# Mutating a minibinder against TeaD

The site on TeaD, a TRAP-T-associated universal stress protein from Betaproteobacteria, poses a mixed chemical problem. Its helices present leucine, valine and alanine side chains next to glutamine, histidine and threonine. A binder has to cover the greasy surface without leaving polar groups stripped of water and short of hydrogen-bond partners.

Target sequence: MKILLPFDGSPLALEAVKWVIRLCGEGLSTSVVLANVQEHASLYELVVAHDPLVIEQVSAAAGAHTLQAAQTLLQEAGLAYESEVATGDPAHTLVDILENYGCDLVVMGASGASVLRSAFLGSVANELLHAAAVPVMIVKAAPQSQPDVVE

Starting binder, 79 residues: SKREKMDKVAEEAREKHAKILEEALKNGGEKEFKEAIKEFRKAVKEMRKLVENEEDRLAVIDFIGEMIAGYNQVKAMLQ

Backbone model:
């Protein structure tokens, strides 16, 4: 089995990594494709040069820095993984990576944030659920360990 | 040396950038993101003046990548 793990550095993406590690600890035999997609729009906001080679190098460096926390967790857990940094539209690019690596399952965070009182499915997760030809496991925010303190 | 000066500029910029983005998390902060971008660009401009070789140039590229990763992480947390 090969699992696609999209990772954008958010807390929910990190929880998705931890869930895959837990499943392997319970007997799942898998390798991981750890994928980060750099969006052109975010690069435009922060890139100080418009040279295509510099933009490519900056994109690769940004992805590498983003993936470090997930790579550390996977390495410490002893899971086999490959890393992929690409640039483009997140949902379309993740479908391409899914197909190119032949992944059997996607495990990803529901969104980057719980904006309101109810869980919200982010646009990338929603698009991937519609576009992927394999099962998608959505990892939701765990309830905080701090209960509502009414007293 | 110029490289030591470059590294100091980068470290000061990391500290400023992190503080501005922490304020963005508190405030929901479009204004704080614009401020962070301004400080980031200023730091990159200063670092580029100090580049003497390919190793220095790659260090600037890596610094840019690091700041982008941090910015995107905070932006994702606010969405």
């Amino acid at each position: 089995m090969k699992i696609l793990l999209p990772f954008d550095g958010s807390p929910l993406a990190l929880e998705a990594v931890k869930w895959v590690i837990r499943l392997c600890g319970e007997g799942l035999s898998t390798s991981v494709v750890l994928a980060n997609v750099q969006e052109h729009a975010s690069l435009y906001e922060l890139v100080v040069a418009h040279d295509p080679l510099v933009i490519e190098q900056v994109s690769a460096a940004a992805g590498a820095h983003t993936l470090q926390a997930a790579q550390t967790l996977l390495q410490e857990a002893g899971l086999a993984y490959e890393s992929e940094v690409a640039t483009g539209d997140p949902a379309h690019t993740l479908v391409d990576i899914l197909e190119n690596y032949g992944c059997d399952l996607v495990v990803m965070g529901a969104s980057g944030a719980s904006v309101l009182r109810s869980a919200f499915l982010g646009s990338v997760a929603n698009e991937l659920l519609h576009a992927a030809a394999v099962p998608v496991m959505i990892v939701k925010a765990a309830p905080q360990s701090q209960p509502d303190v009414v007293e | 040396s110029k490289r030591e000066k470059m590294d100091k500029v980068a470290e000061e910029a990391r500290e400023k950038h992190a503080k501005i983005l922490e304020e963005a998390l508190k405030n929901g902060g479009e204004k704080e993101f614009k401020e962070a971008i301004k400080e980031f660009r200023k730091a990159v401009k200063e670092m580029r003046k100090l580049v003497e070789n390919e190793e220095d140039r790659l260090a600037v590229i890596d610094f840019i990548g690091e700041m982008i990763a941090g910015y995107n992480q905070v932006k994702a947390m606010l969405q």

The binder meets the site with its second and third helices. Nothing here is measured: all structures and effects on binding are a model's predictions. Each trial applies script-chosen mutations to the top-ranked binder so far, called the running best.

## Trial 1: Leucine in place of Ile61, glutamine in place of Ala69

On the third helix, Ile61 rests against the target's Gln57 and Val58, and Ala69 against its His65 and Thr66. With both replaced, computed binding goes down sharply. Those contacts survive and Leu61 also reaches target Ala61, while binder Val44 loses target Val48. The contacts offer no clear explanation for so large a drop.

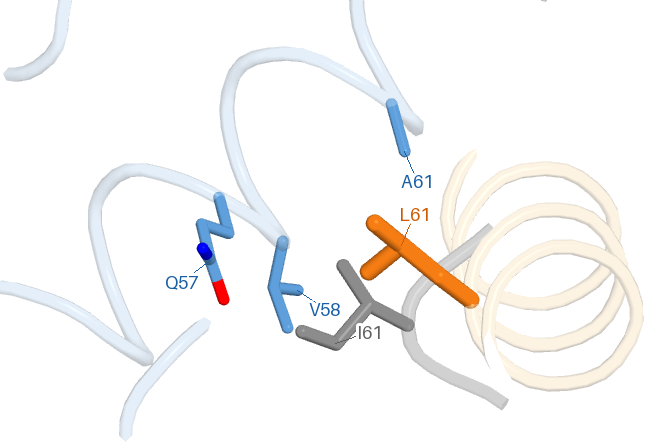
Leucine (orange) in place of Ile61 (gray), with target Gln57, Val58 and Ala61 (blue). These views use one predicted model apiece and draw its polar contacts as dashes; a bond that most other predictions lack is treated as absent in the text.

## Trial 2: Asparagine in place of Ile37, tryptophan in place of Ala69

Ile37, on the second helix, touches target Leu46, and Ala69 faces target His65 and Thr66. The variant ranks far worse. It cannot be placed reliably on the target. Lost hydrophobic surface or crowding by tryptophan could be responsible.

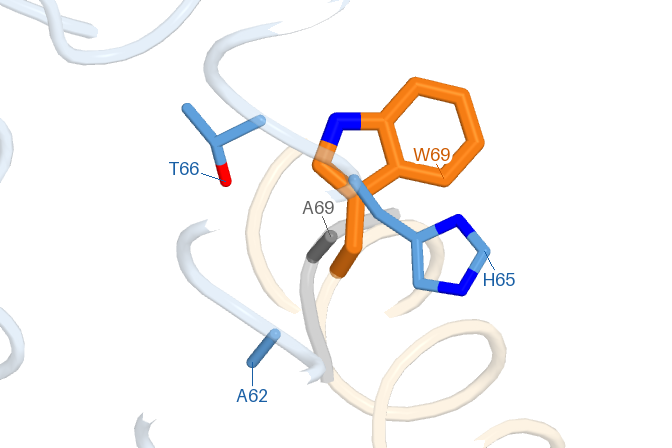
Tryptophan in place of Ala69, with target Ala62, His65 and Thr66.

## Trial 3: Phenylalanine in place of Ile68

Ile68 sits among target Leu43, Leu46 and Ala62. Computed binding stays about level, so the start remains the running best. The ring meets target Leu43, Tyr44 and Val47, but binder Val44 and Tyr71 lose contacts, suggesting an even trade.

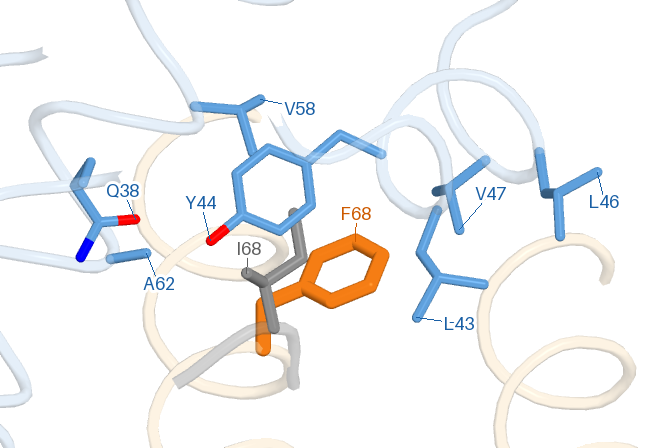
Phenylalanine in place of Ile68, with target Leu43, Tyr44, Leu46, Val47 and Ala62.

## Trial 4: Leucine in place of Phe40, glutamine in place of Asn72

Phe40, on the second helix, leans on target Leu46, while Asn72, on the third, only grazes target Gln38. The pair ranks better and becomes the running best. Leu40 makes little contact, but Gln72 hydrogen-bonds to target Gln38. Glutamine's extra methylene plausibly brings its amide within reach, though neither mutation is tested alone.

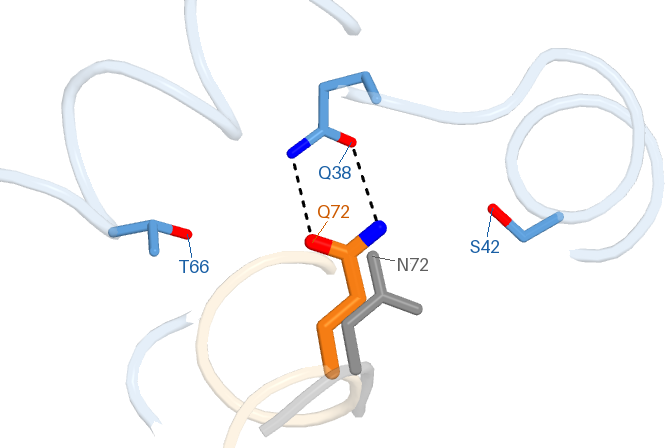
Glutamine in place of Asn72, with target Gln38, Ser42 and Thr66.

## Trial 5: Valine in place of Ile64, serine in place of Ala69

Ile64 contacts target Val58, and Ala69 now lies against target Ala62 and His65. The variant ranks about the same and is set aside. Val64 keeps its partner, and Ser69 hydrogen-bonds to target Thr66, perhaps only repaying the cost of taking a hydroxyl out of water.

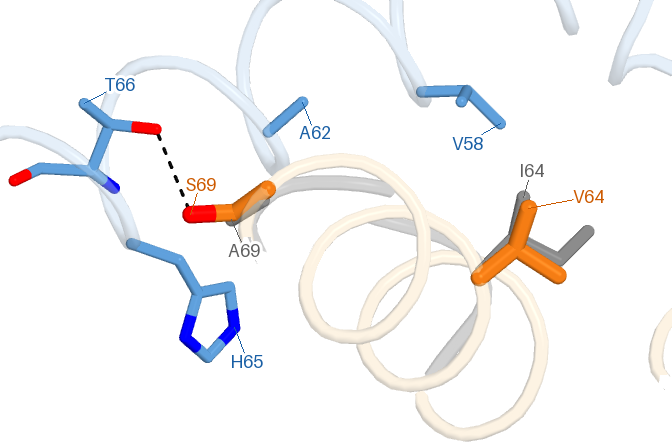
Valine and serine in place of Ile64 and Ala69, with target Val58, Ala62, His65 and Thr66.

## Trial 6: Glycine in place of Asp62

Asp62, on the third helix, lies against target His65 and hydrogen-bonds to it. This mutation is expected to hurt badly. Glycine only brushes target Ala61 and His65. The missing bond between carboxylate and imidazole is a likely cause, although glycine can also loosen a helix.

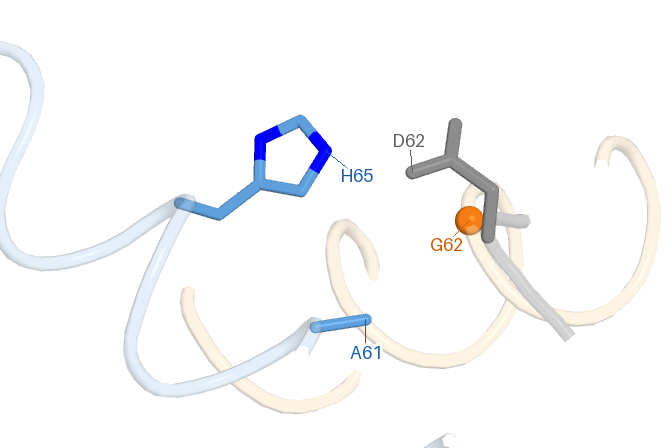
Glycine in place of Asp62, with target Ala61 and His65.

## Trial 7: Isoleucine in place of Tyr71

Tyr71 rests on target Leu46. Computed binding is essentially unchanged, and tyrosine stays. Ile71 finds no lasting partner, which suggests that the ring's contact contributes little.

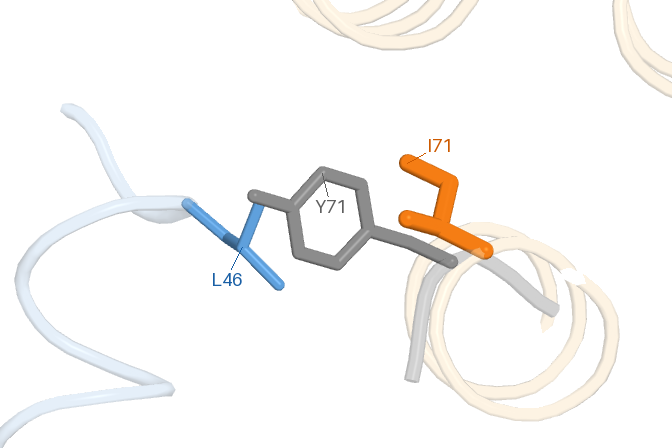
Isoleucine in place of Tyr71, with target Leu46.

## Trial 8: Glutamate in place of Ala18

Ala18 lies on the first helix, away from the interface. The variant ranks about level and is not kept. Glutamate also stays clear of the target, probably too distant for its charge to matter.

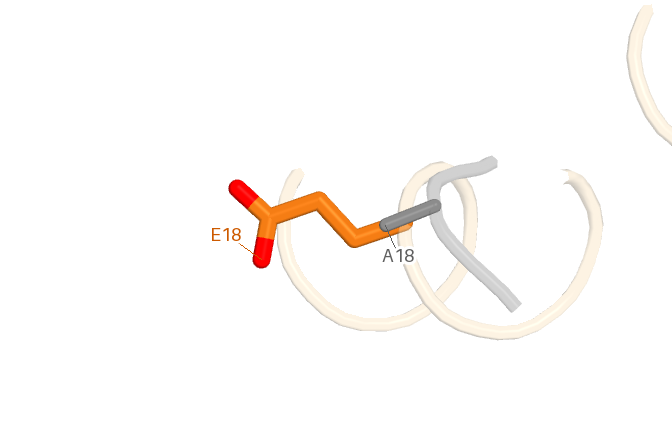
Glutamate in place of Ala18, with no target residue near enough to draw.

## Trial 9: Alanine in place of Asp62

Asp62 is the hydrogen-bond partner of target His65. The alanine variant is a far poorer predicted binder. Its methyl group makes no stable target contact. Because alanine favors helices, the lost interaction explains both this result and glycine's better than helix loosening does.

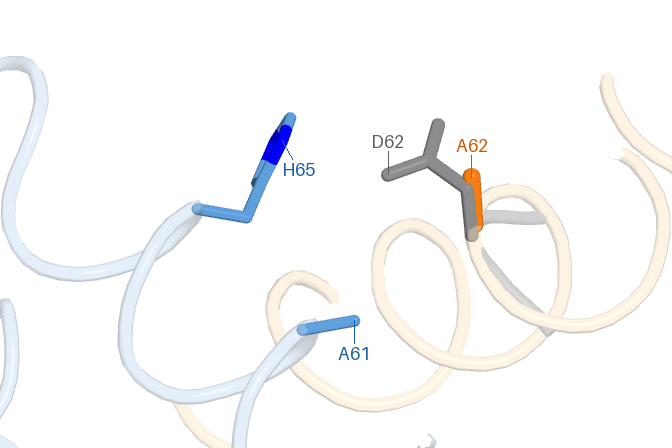
Alanine in place of Asp62, with target Ala61 and His65.

## Trial 10: Phenylalanine in place of Arg41, leucine in place of Ile64

Arg41, on the second helix, hydrogen-bonds to the backbone of target Glu45 and touches target Val48; Ile64 meets target Val58. Computed binding goes down. Leu64 retains its contact, while Phe41 settles against target Val47. The ring cannot donate the hydrogen bond, which may account for the loss.

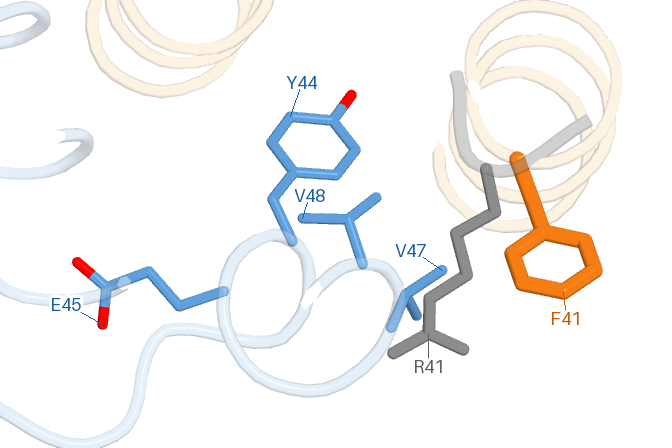
Phenylalanine in place of Arg41, with target Tyr44, Glu45, Val47 and Val48.

## Trial 11: Glutamate in place of Gln72, arginine in place of Gln73

Gln72 hydrogen-bonds to target Gln38, and Gln73 skims target Gly9. The result is expected to be a much weaker binder. Arg73 remains peripheral, while Glu72 loses the bond and only grazes target Leu43. Glutamate has glutamine's length but is charged and lacks its donor group, so reach alone may be insufficient.

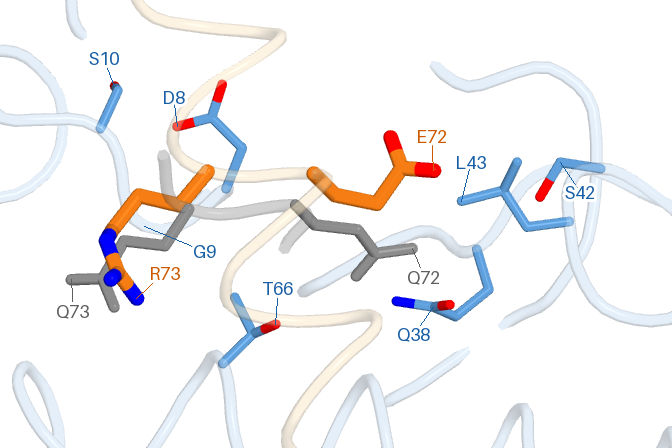
Glutamate and arginine in place of Gln72 and Gln73, with target Gly9, Gln38 and Leu43.

## Trial 12: Glycine in place of Ala69, methionine in place of Gln79

Ala69 contacts target Ala62 and His65, while the terminal Gln79 brushes the target loop around Gly112. The variant ranks worse. Both new residues make only faint contact. Despite contacts gained elsewhere, removing alanine's methyl group may cost packing and helix stability.

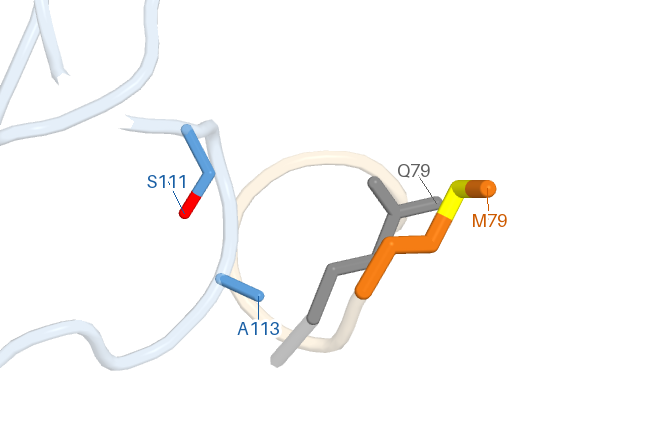
Methionine in place of Gln79, with target Ser111 and Ala113.

## Trial 13: Aspartate in place of Glu66, serine in place of Gln72

Glu66 flanks target His65, and Gln72 bonds to target Gln38. Computed binding goes down steeply. Asp66 still touches the histidine, but Ser72 has no consistent partner, probably being too short to span the gap.

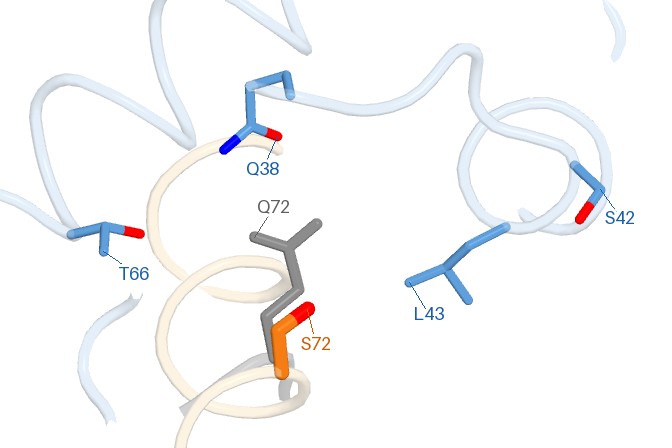
Serine in place of Gln72, with target Gln38, Ser42, Leu43 and Thr66.

## Trial 14: Tyrosine in place of Asp62, valine in place of Ala76

Asp62 engages target His65, and Ala76, late in the third helix, touches target Ser10. Together the mutations are expected to hurt. Tyr62 lies against target Ala61, and Val76 adds target Gly112. The extra packing apparently falls short of replacing the histidine bond.

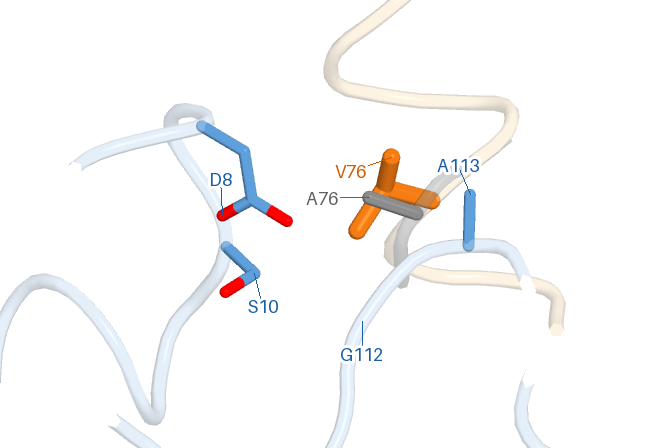
Valine in place of Ala76, with target Asp8, Ser10, Gly112 and Ala113.

## Trial 15: Phenylalanine in place of Arg48

Arg48, on the second helix, makes glancing contact with target Val48 and Ala49. Computed binding goes up, and Phe48 joins Leu40 and Gln72 in the running best. The ring has no persistent target contact, though binder Ile68 gains target Leu43. The effect may be indirect, perhaps from removing a charge beside a hydrophobic patch; the contacts do not settle it.

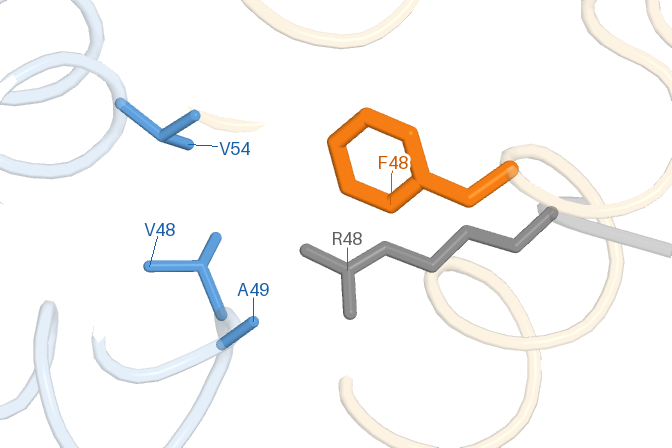
Phenylalanine in place of Arg48, with target Val48, Ala49 and Val54.

## Trial 16: Asparagine in place of Asp62, isoleucine in place of Gly65

Asp62 bonds to target His65, while Gly65 lightly touches target Val58, Ala61, Ala62 and His65. This variant ranks far worse. The binder shifts: Ile65 meets both alanines, and binder positions 62, 66 and 69 all lose the histidine. Isoleucine may wedge the helices apart, but its effect cannot be separated from asparagine's.

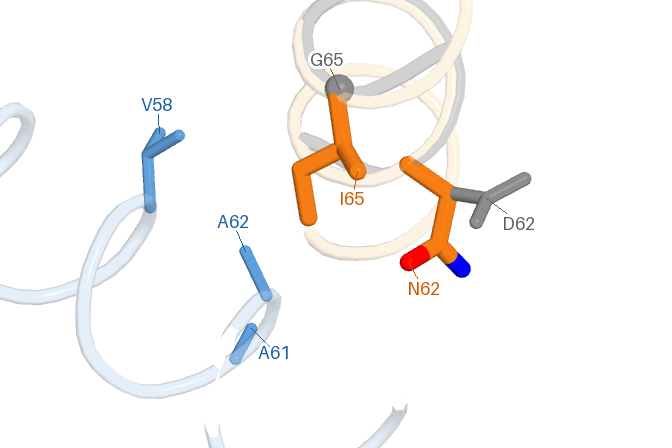
Asparagine and isoleucine in place of Asp62 and Gly65, with target Val58, Ala61 and Ala62 and the old binder overlaid on the new pose.

## Trial 17: Histidine in place of Asp62, leucine in place of Glu66

Both acidic residues lie against target His65. Replacing them gives a much poorer predicted binder. Leu66 maintains contact, but His62 scarcely reaches the target histidine and forms no hydrogen bond, again pointing to aspartate's importance.

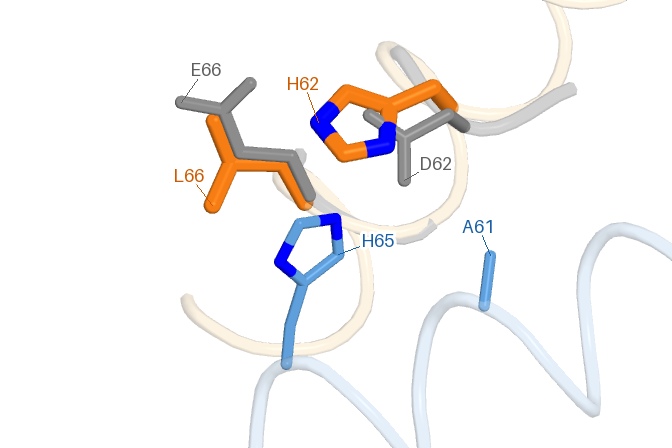
Histidine and leucine in place of Asp62 and Glu66, with target Ala61 and His65.

## Trial 18: Leucine in place of Glu66, tyrosine in place of Gln72

Glu66 touches target His65, and Gln72 now hydrogen-bonds to target Gln38 and Tyr44. Computed binding goes down by a wide margin. Leu66 stays on the histidine, while Tyr72 exchanges its position's hydrogen bonds for contact with target Leu43. That looks like a poor trade, though leucine may share the blame.

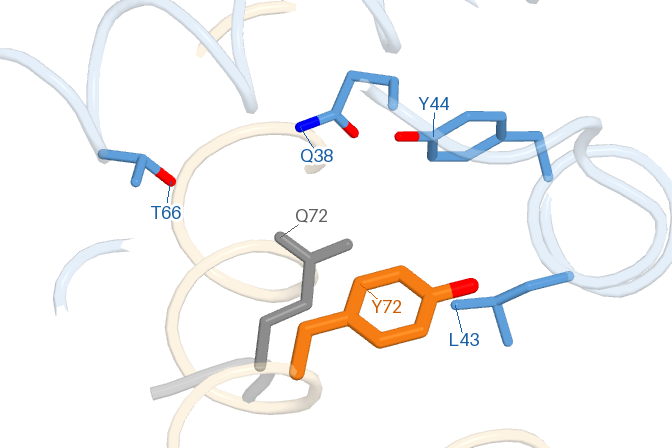
Tyrosine in place of Gln72, with target Gln38, Leu43, Tyr44 and Thr66.

## Trial 19: Asparagine in place of Gly65, leucine in place of Ile68

Gly65 sits close to the target helix around Ala61, and Ile68 nestles among target Leu43, Tyr44 and Ala62. The pair is expected to hurt greatly. No dependable arrangement of the complex emerges, so crowding at binder position 65 is only a plausible explanation.

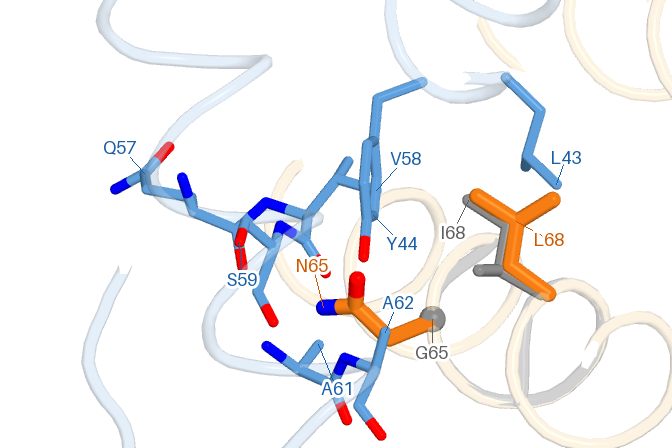
Asparagine and leucine in place of Gly65 and Ile68, overlaid on the earlier pose, with target Leu43, Tyr44, Val58, Ala61 and Ala62.

## The overall best design

Final sequence: SKREKMDKVAEEAREKHAKILEEALKNGGEKEFKEAIKELRKAVKEMFKLVENEEDRLAVIDFIGEMIAGYQQVKAMLQ

The design from trial 15, carrying Leu40, Phe48 and Gln72, ranks far better than the start, and its interface is predicted with confidence.

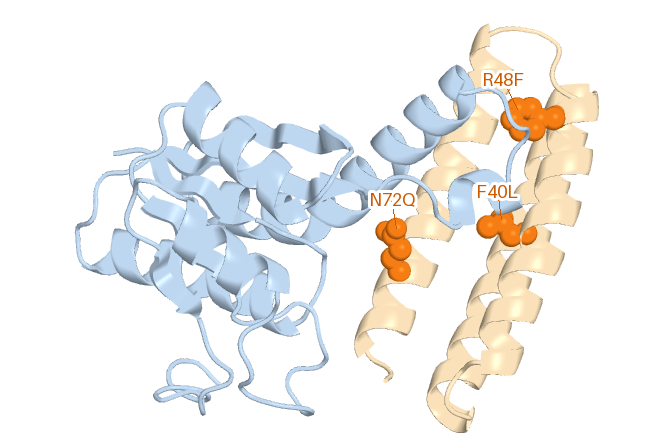
The final complex, with the target pale blue, the binder pale orange and the mutated side chains as orange spheres.

## What the predictions favor

The predictions favor well-placed polar groups on the binder's third helix. The clearest case is Asp62, which bonds to target His65: every variant replacing it ranks lower, including the single mutations. Position 72 appears to need glutamine's long, neutral amide to reach target Gln38 and Tyr44, although that evidence comes from paired mutations.

Hydrophobic side chains carry much of the remaining modelled interface. Binder Ile61, Ile64 and Ile68 cover target Leu43, Tyr44, Val48, Val58 and Ala62, while binder Ile37 and Leu40 meet target Val47. Binder Arg41 adds a hydrogen bond to the target backbone, now at Leu46, and binder Arg57 bonds to target Gln57. At binder position 48, phenylalanine is preferred to arginine, for reasons that remain unclear.

Small residues look safest where the helices approach each other, with glycine at binder position 65 and alanine or serine at 69. The predictions argue against adding bulk there, and against giving up the hydrogen bonds of binder Arg41, Asp62 or Gln72 for aromatic contact.